User: The target is an ATP-grasp domain-containing protein from Hyphomicrobiales, possibly just one domain of it: MTGRAILLADRFRMEYRILKAVSFFFHEIHVVGTGDGAWLKYSRHCSAFHELGKPFANAGDAEAAAIDSYAKDNRISCILPTCGHTTRFLAAYSDRFETPCFPVPAGEAFDLLNNKLTFHQLCRDLDLPVPGTKIFETWSELRAAASTRALTYPFIVKPTNLDGGWGVRRISGPEDLRGRIDYSPILAQDFIPGRDLCVFYLCERGAIVGQVAYTFARHGIRFVRRPNVDALSRFVATHLALDGVIGFDLRERADGQVFFIESNPRFWFRMDVMALAGLDFVRAALMKEALGKGPPDGLELRNRGRLLKAAVLPWRLNWLERRVIRELARDPVLPLLELLGRTKPAAPPLPRDQTVVTVPANVTPY

The starting design is a 79-residue minibinder: KKVSYKDLTDKEMEAFFREFFAALVERQKNPEKVNFEEGIEKLIELAVKIGKKYVPQFSEEELEQIFRSLIEAILENWE

A model of the two together, with the target as the first chain:
């Protein structure tokens, strides 16, 4: 398919990589959004940027009507999301567009999956393995529970509804309970030792029609196969009649036991690399094709910054890494400006060494 | 007087990066088997050569400072 696409984006970090993934299928891409999404103009894959005037977290009927008119005026053949806010927007408004939209979960399914507490409850209802989990209204209640050994160290505390690791802390002992946490409710989960495991699925009306899995190494990812996790994940896809792309984050112990931690019912930032590896989620969804076989188990791909260092000795790069470098060479500007700190940061980072994270009351900080 | 990659504008960096990375892809076709330090020096030489085209206001000595600092910054931001 070589038509024209709209890509919905208010930010650029993950959204740039999704722009690249979409560019493997569409020859002309109009980015529609606001704010930091304008950085996508530095990509050769961005054919036009159209200012929406409002972030997608706050977008409603007027913005949907504007996007519908823009899509018709520019003969757009597909409207695609990037992040969770744009995915949720399409879930709410896709029936308002004459132009087809990329498949996304229904709004109720999205909301259930995108909340850490409701996702945990769903996993329990489906008998999927999850960490021991408790919920507290206040930090004082949590500290009292730790004092009475109702919580077992180590454990993780986190908010139910914030992205990107916001508010997440590991509590390894009583010393980590000093200070305070201002968000409510507070989700407390047993810490599962082992490794992070990520799985991603393309779903069509409740059926998984493609999958990929990887674990993390110090400097990148390692492709793996986890048929047991794929089987468990089918229960979620079937139960919610899922459409579109969904990811699950799991912990995997050394003995092979897995625990579902979180779901991401939207695109993720490695979709460009997956396409280069032969797993083109965008093409598969739009052409209604099975996802490809993918790379061999055990293939490693270094993180982009580490890969640039490795490219000093190019004969040491594997075939996927060579493709990633080639794609960087075709569109180098935005990723290197970002790497060198030329894309102005929006907010100060969370304190890494603090045992306490303060989050503003229930108002999105963006 | 000292200079670094921070003395380049975003437009100058854009022009430089497009050609530099195209040259790196070409280098993959016939790689020289050198150690890491020699590989770094060859990248700096390539960067200076390309930089003469896009930032000719700088002397060769200044271009070496600029692109050495750029490659060091790229290497430091990994992880």
């Amino acid at each position: 398919m070589t038509g024209r696409a709209i890509l919905l984006a208010d930010r650029f970090r993950m959204e740039y990589r999704i722009l690249k993934a979409v560019s493997f299928f569409f020859h002309e891409i109009h980015v529609v959004g606001t704010g930091d999404g304008a950085w996508l103009k530095y990509s050769r894959h961005c054919s036009a940027f159209h200012e929406l005037g409002k972030p997608f977290a706050n977008a409603g009927d007027a913005e949907a009507a504007a996007i519908d008119s823009y899509a018709k005026d520019n003969r757009i053949s597909c409207i695609l999301p990037t992040c969770g806010h744009t995915t949720r927007f399409l879930a709410a408004y896709s029936d308002r567009f004459e132009t087809p939209c990329f498949p996304v979960p229904a709004g109720e399914a999205f909301d259930l999956l995108n909340n850490k507490l409701t996702f945990h409850q769903l996993c329990r209802d489906l008998d999927l393995p999850v960490p021991g989990t408790k919920i507290f209204e206040t930090w004082s209640e949590l500290r009292a529970a730790a004092s009475t050994r109702a919580l077992t160290y180590p454990f993780i505390v986190k908010p139910t509804n914030l992205d990107g690791g916001w508010g997440v802390r590991r509590i390894s002992g009583p010393e980590d309970l000093r200070g305070r946490i201002d968000y409510s409710p507070i989700l407390a989960q047993d810490f599962i030792p082992g490794r992070d495991l990520c799985v991603f699925y393309l779903c069509e009306r409740g059926a998984i029609v493609g999958q990929v899995a990887y674990t993390f190494a110090r400097h990148g990812i390692r492709f793996v196969r986890r048929p047991n996790v794929d089987a468990l994940s089918r229960f979620v896809a079937t139960h919610l009649a899922l459409d579109g792309v969904i990811g699950f984050d799991l912990r995997e112990r050394a003995d092979g036991q897995v625990f579902f931690i979180e779901s991401n019912p939207r695109f993720w930032f490695r979709m460009d690399v997956m396409a280069l590896a032969g797993l083109d989620f965008v093409r598969a969804a739009l052409m209604k094709e099975a996802l490809g076989k993918g790379p061999p188990d055990g293939l490693e791909l270094r993180n982009r910054g580490r890969l640039l260092k490795a490219a000093v000795l190019p004969w040491r790069l594997n075939w996927l890494e060579r493709r990633v470098i080639r794609e960087l060479a075709r569109d180098p500007v935005l990723p290197l400006l970002e790497l060198l700190g030329r894309t102005k940061p929006a907010a100060p980072p969370l304190p890494r060494d603090q045992t306490v994270v303060t989050v503003p009351a229930n108002v999105t900080p963006y | 007087k000292k200079v670094s990659y921070k003395d380049l504008t975003d437009k100058e960096m854009e022009a430089f990066f497009r050609e530099f990375f195209a040259a790196l892809v070409e280098r993959q076709k016939n790689p020289e088997k050198v150690n890491f330090e020699e590989g770094i020096e060859k990248l700096i030489e390539l960067a200076v050569k390309i930089g003469k085209k896009y930032v000719p206001q700088f002397s060769e000595e200044e271009l070496e400072q600029i692109f050495r600092s750029l490659i060091e910054a790229i290497l430091e931001n990994w992880e």

Where does it sit?

Advisor: It lies against a largely helical, hydrophobic stretch of the target from G305 to R342, with the target's Y42 and R44 nearby. Binder helix 1 runs past target P332, V333 and L336, while helices 2 and 3 meet L308, K309, V312, L339 and L340. All structures and effects here are computed, not measured, with each effect coming from a comparison of predicted interfaces. Each round alters the parent, meaning the best binder so far.

User: What happens in the first round, with R18->Y + E32->V?

Advisor: The modelled interface improves, and this becomes the parent. R18, in binder helix 1, rests against target P332 and V333 but brings a positive charge near target R44. Y18 keeps the nonpolar contacts without that charge, which plausibly helps. Loop position 32 only grazes target W315, before and after. Binder L75 also gains contact with target V312 as I40 loses it. Neither replacement can be credited separately.

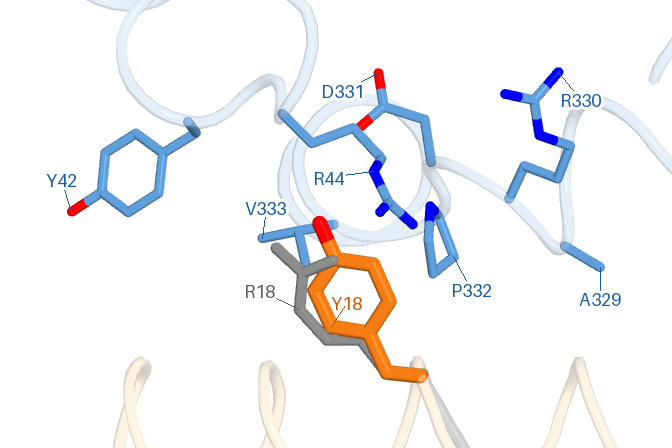
R18->Y is shown near target R44, P332 and V333, with the old side chain gray, the new one orange and target residues blue. Dashes in these pictures mark polar contacts in a single prediction; the text counts only contacts that most of the models share.

User: What about L8->K + F21->L?

Advisor: The pair is predicted to be strongly deleterious, and the binder can no longer be placed reliably. In the parent, loop residue L8 hydrogen-bonds through the backbone to target R342, and F21 in helix 1 lies against target L328, A329, P332 and L336. Lysine may be repelled by R342, and leucine may fill the hydrophobic patch less well.

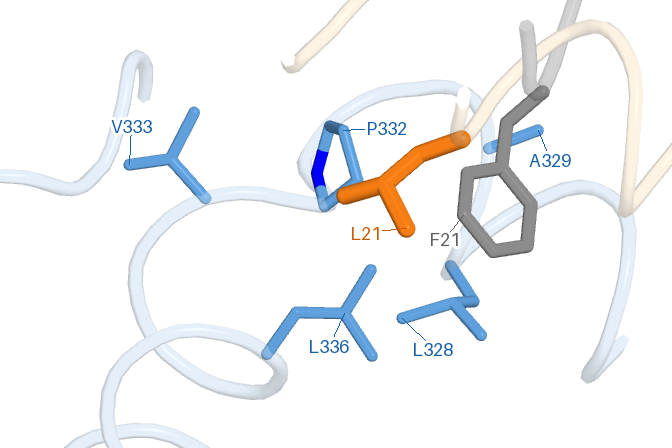
F21->L is laid onto the parent's pose beside target L328, A329, P332 and L336.

User: And F21->E by itself?

Advisor: The modelled interface deteriorates sharply, with no trustworthy binding arrangement. This change isolates position 21. The likely cost is twofold: the ring's broad nonpolar contact disappears, and a carboxylate faces a surface that offers little to compensate for lost water.

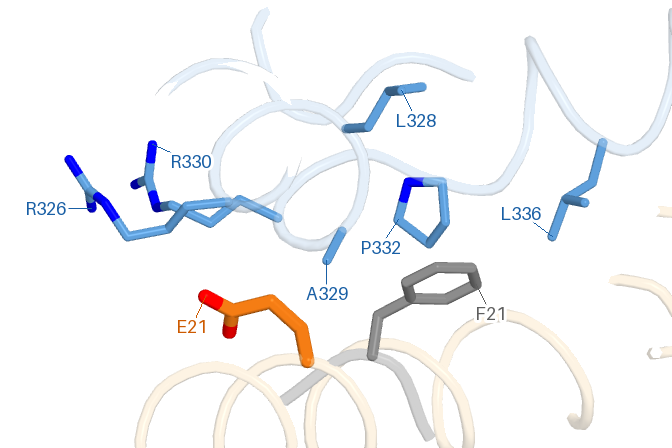
F21->E is shown with target L328, A329, P332 and L336.

User: What does K6->R do?

Advisor: It is predicted to be neutral, so the parent stays. Both side chains are long and positive, and from this binder loop either one only brushes target R342.

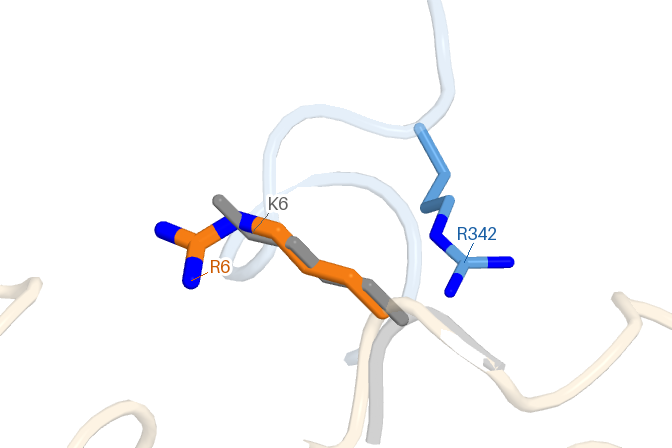
K6->R is shown beside target R342.

User: How does I74->A fare?

Advisor: This variant is expected to be a much weaker binder. I74 in helix 3 sits against target L339, which alanine hardly reaches. Elsewhere, binder F36 loses target L313, and L75 loses target V312 while I40 regains it. Shortening the side chain probably leaves a gap and shifts the neighboring packing.

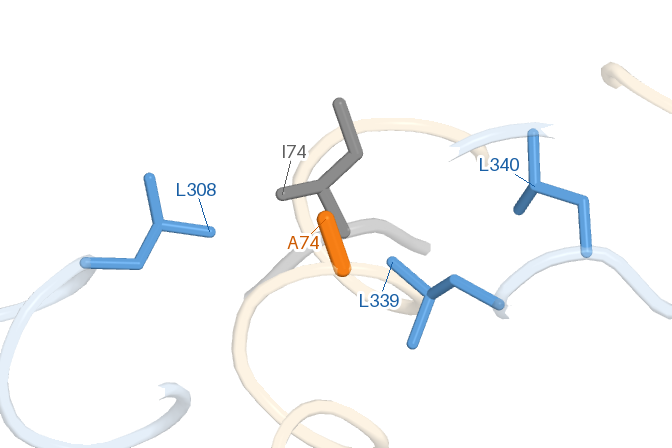
I74->A is shown with target L308, L339 and L340.

User: And N35->F + I74->V?

Advisor: The modelled interface deteriorates greatly, leaving the binder's position uncertain. Valine shortens the side chain facing target L339, consistent with a need for bulk at 74. However, a large ring also replaces loop residue N35, which only skims target L313, so either change could be responsible.

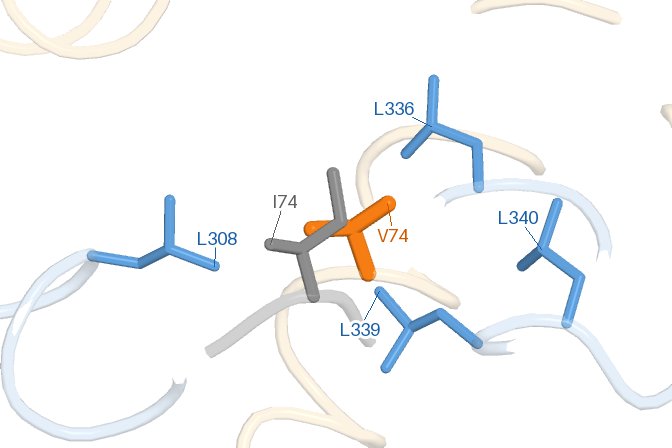
I74->V is shown among target L308, L336, L339 and L340.

User: What comes of V34->T?

Advisor: It is predicted to be beneficial and is carried forward. This binder loop position makes only glancing contact with target L313 and W315 in both versions, so the contacts do not explain the gain. Threonine has a similar shape with a hydroxyl replacing a methyl, which might suit a partly exposed position.

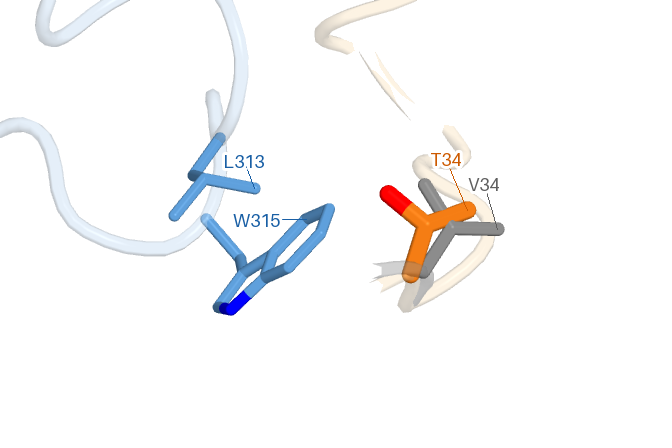
V34->T is shown near target L313 and W315.

User: What about E14->D + V32->Y + N35->M + E76->D?

Advisor: Together they are predicted to be highly deleterious, and no dependable complex emerges. In the parent, E14 in helix 1 leans on target V333, loop residues V32 and N35 graze target W315 and L313, and E76 in helix 3 has no consistent partner. Aspartate is shorter than glutamate and less favorable in helices, which could matter at 14 and 76, but the cause is unresolved.

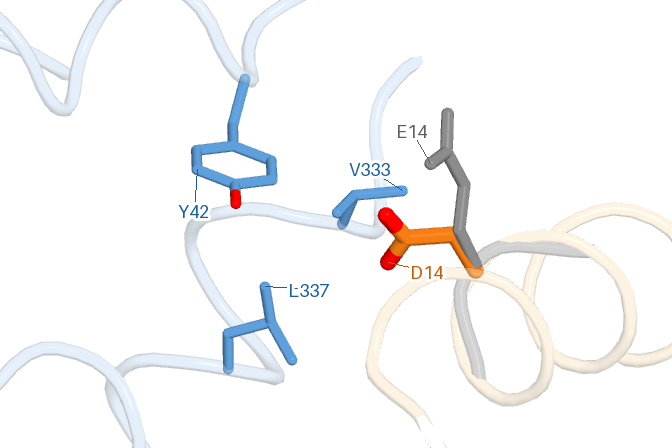
E14->D is laid onto the parent's pose near target Y42, V333 and L337.

User: And L43->I + L70->K?

Advisor: A much weaker binder is expected, with no convincing placement on the target. L43 in helix 2 contacts target V312, and L70 in helix 3 contacts target L340. Lysine brings charge to a hydrophobic contact, while isoleucine branches closer to the backbone and may fit differently. Their effects cannot be separated.

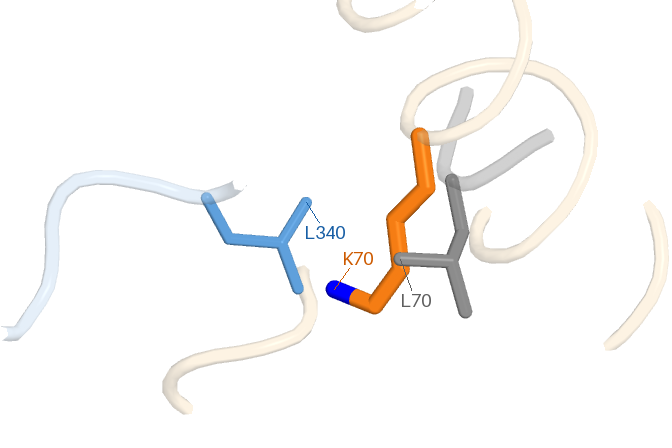
L70->K is shown beside target L340.

User: What does R27->Y do?

Advisor: The modelled interface deteriorates badly, and the binding arrangement becomes uncertain. R27 in helix 1 has no persistent target contact, so lost contacts do not explain this. The rigid ring might crowd its surroundings, but that is conjecture.

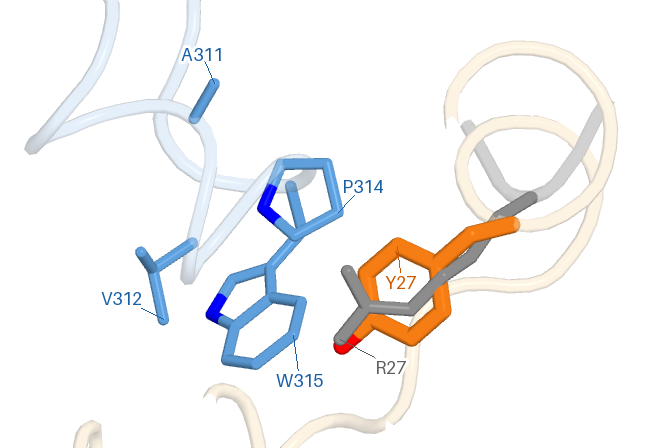
R27->Y is laid onto the parent's pose near target A311, V312, P314 and W315.

User: How about F21->M + F36->L + L43->N + L75->I?

Advisor: This set is predicted to be strongly deleterious, again without a reliable placement. In the parent, F21 meets target L328, A329 and L336. F36 in helix 2 meets target K309, V312 and L313, with L43 also against V312 and helix 3's L75 against K309 and V312. Removing the aromatic rings, adding a polar amide and altering the branching may erode both hydrophobic patches, though no single replacement can be blamed.

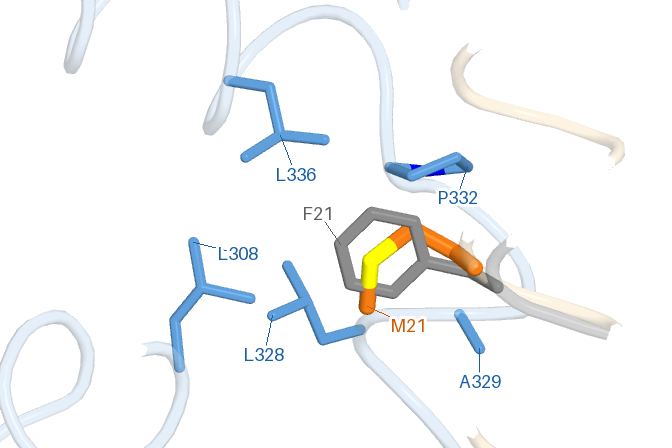
F21->M is shown with target L308, L328, A329, P332 and L336.

User: And A73->F?

Advisor: It is expected to give a far weaker binder. A73 in helix 3 scarcely reaches target L340, whereas F73 lies against both L339 and L340, and binder W78 gains target L328. But binder Y5 loses a backbone hydrogen bond to target R342, F17 loses target P332, and N77 loses target L339. The ring seems to win local contact at the expense of the wider fit.

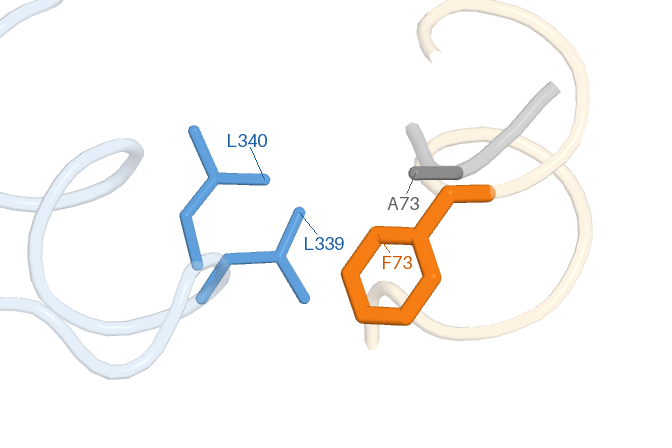
A73->F is shown beside target L339 and L340.

User: What happens with M13->L + F21->A?

Advisor: The modelled interface deteriorates severely. In helix 1, position 13 trades target L340 and R342 for L337, while A21 touches target A329 and P332 but lacks the ring's reach to L328 and L336. Binder R27 gains a hydrogen bond to the target V312 backbone, but V25 loses target R326 and N77 loses target L339. The result fits a need for phenylalanine at 21, although M13->L may contribute.

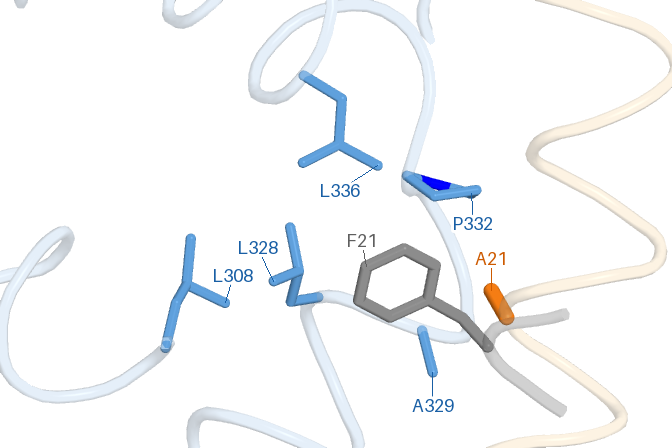
F21->A is shown with target L308, L328, A329, P332 and L336.

User: And R27->A + V32->A + L75->F + E76->Y?

Advisor: The modelled interface improves greatly, making this the new parent. In helix 3, F75 keeps target V312 and exchanges K309 for L308, a plausible hydrophobic match for the ring. Y76 brushes target K309, where E76 has no regular partner. Like R27, A27 makes no lasting contact, and A32 still only grazes target W315.

Elsewhere, binder Q28 gains a hydrogen bond to the target A311 backbone, P31 gains target P314 and M13 gains target L337, while N77 loses target L339. Smaller residues at 27 and 32 may let that region settle closer, but the gain belongs to the whole set.

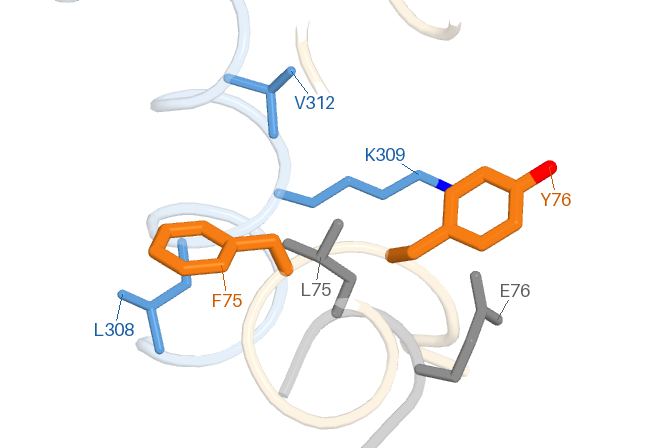
L75->F + E76->Y is shown with target L308, K309 and V312.

User: Which design comes out best overall?

Advisor: That last parent does. It is expected to be a much stronger binder than the start, and its interface is confidently predicted. It carries R18->Y + R27->A + E32->A + V34->T + L75->F + E76->Y.

Its sequence is: KKVSYKDLTDKEMEAFFYEFFAALVEAQKNPAKTNFEEGIEKLIELAVKIGKKYVPQFSEEELEQIFRSLIEAIFYNWE

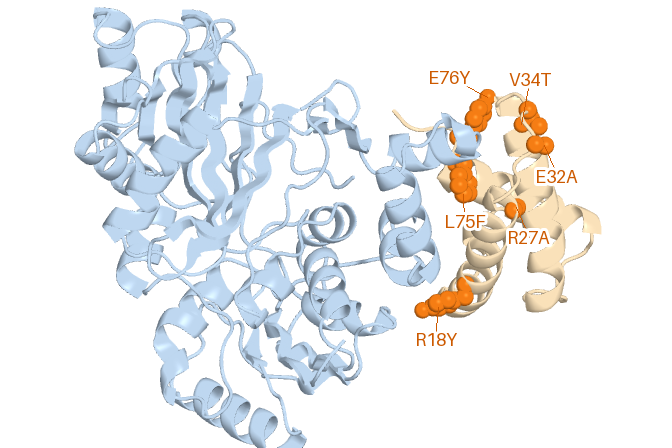
The whole final complex shows the target in pale blue, the binder in pale orange and side chains that differ from the start as orange spheres.

User: What does this target want from a binder?

Advisor: The predictions favor broad, closely fitted hydrophobic contact. On binder helix 1, that means M13 against target L337 and L340, and aromatic F17, Y18 and F21 across target A329, P332, V333 and L336. On helices 2 and 3, nonpolar F36, I40, L43 and F75 surround target V312, while L70 and I74 cover target L340, L339 and L308. Single replacements support F21 and I74 most directly, whereas Y18 and F75 rest on combined changes.

At the edges, the favored design keeps binder D10's salt bridge and L8's backbone hydrogen bond to target R342, along with Q28's hydrogen bond to the target A311 backbone. Threonine is preferred to valine at 34, and either lysine or arginine serves at 6.

The predictions argue against charge at 21, shrinking 74, and large rings at 73 or 27. Less certainly, they disfavor smaller nonpolar residues at 21, and positive charge at 18 near target R44 or at 70 against target L340.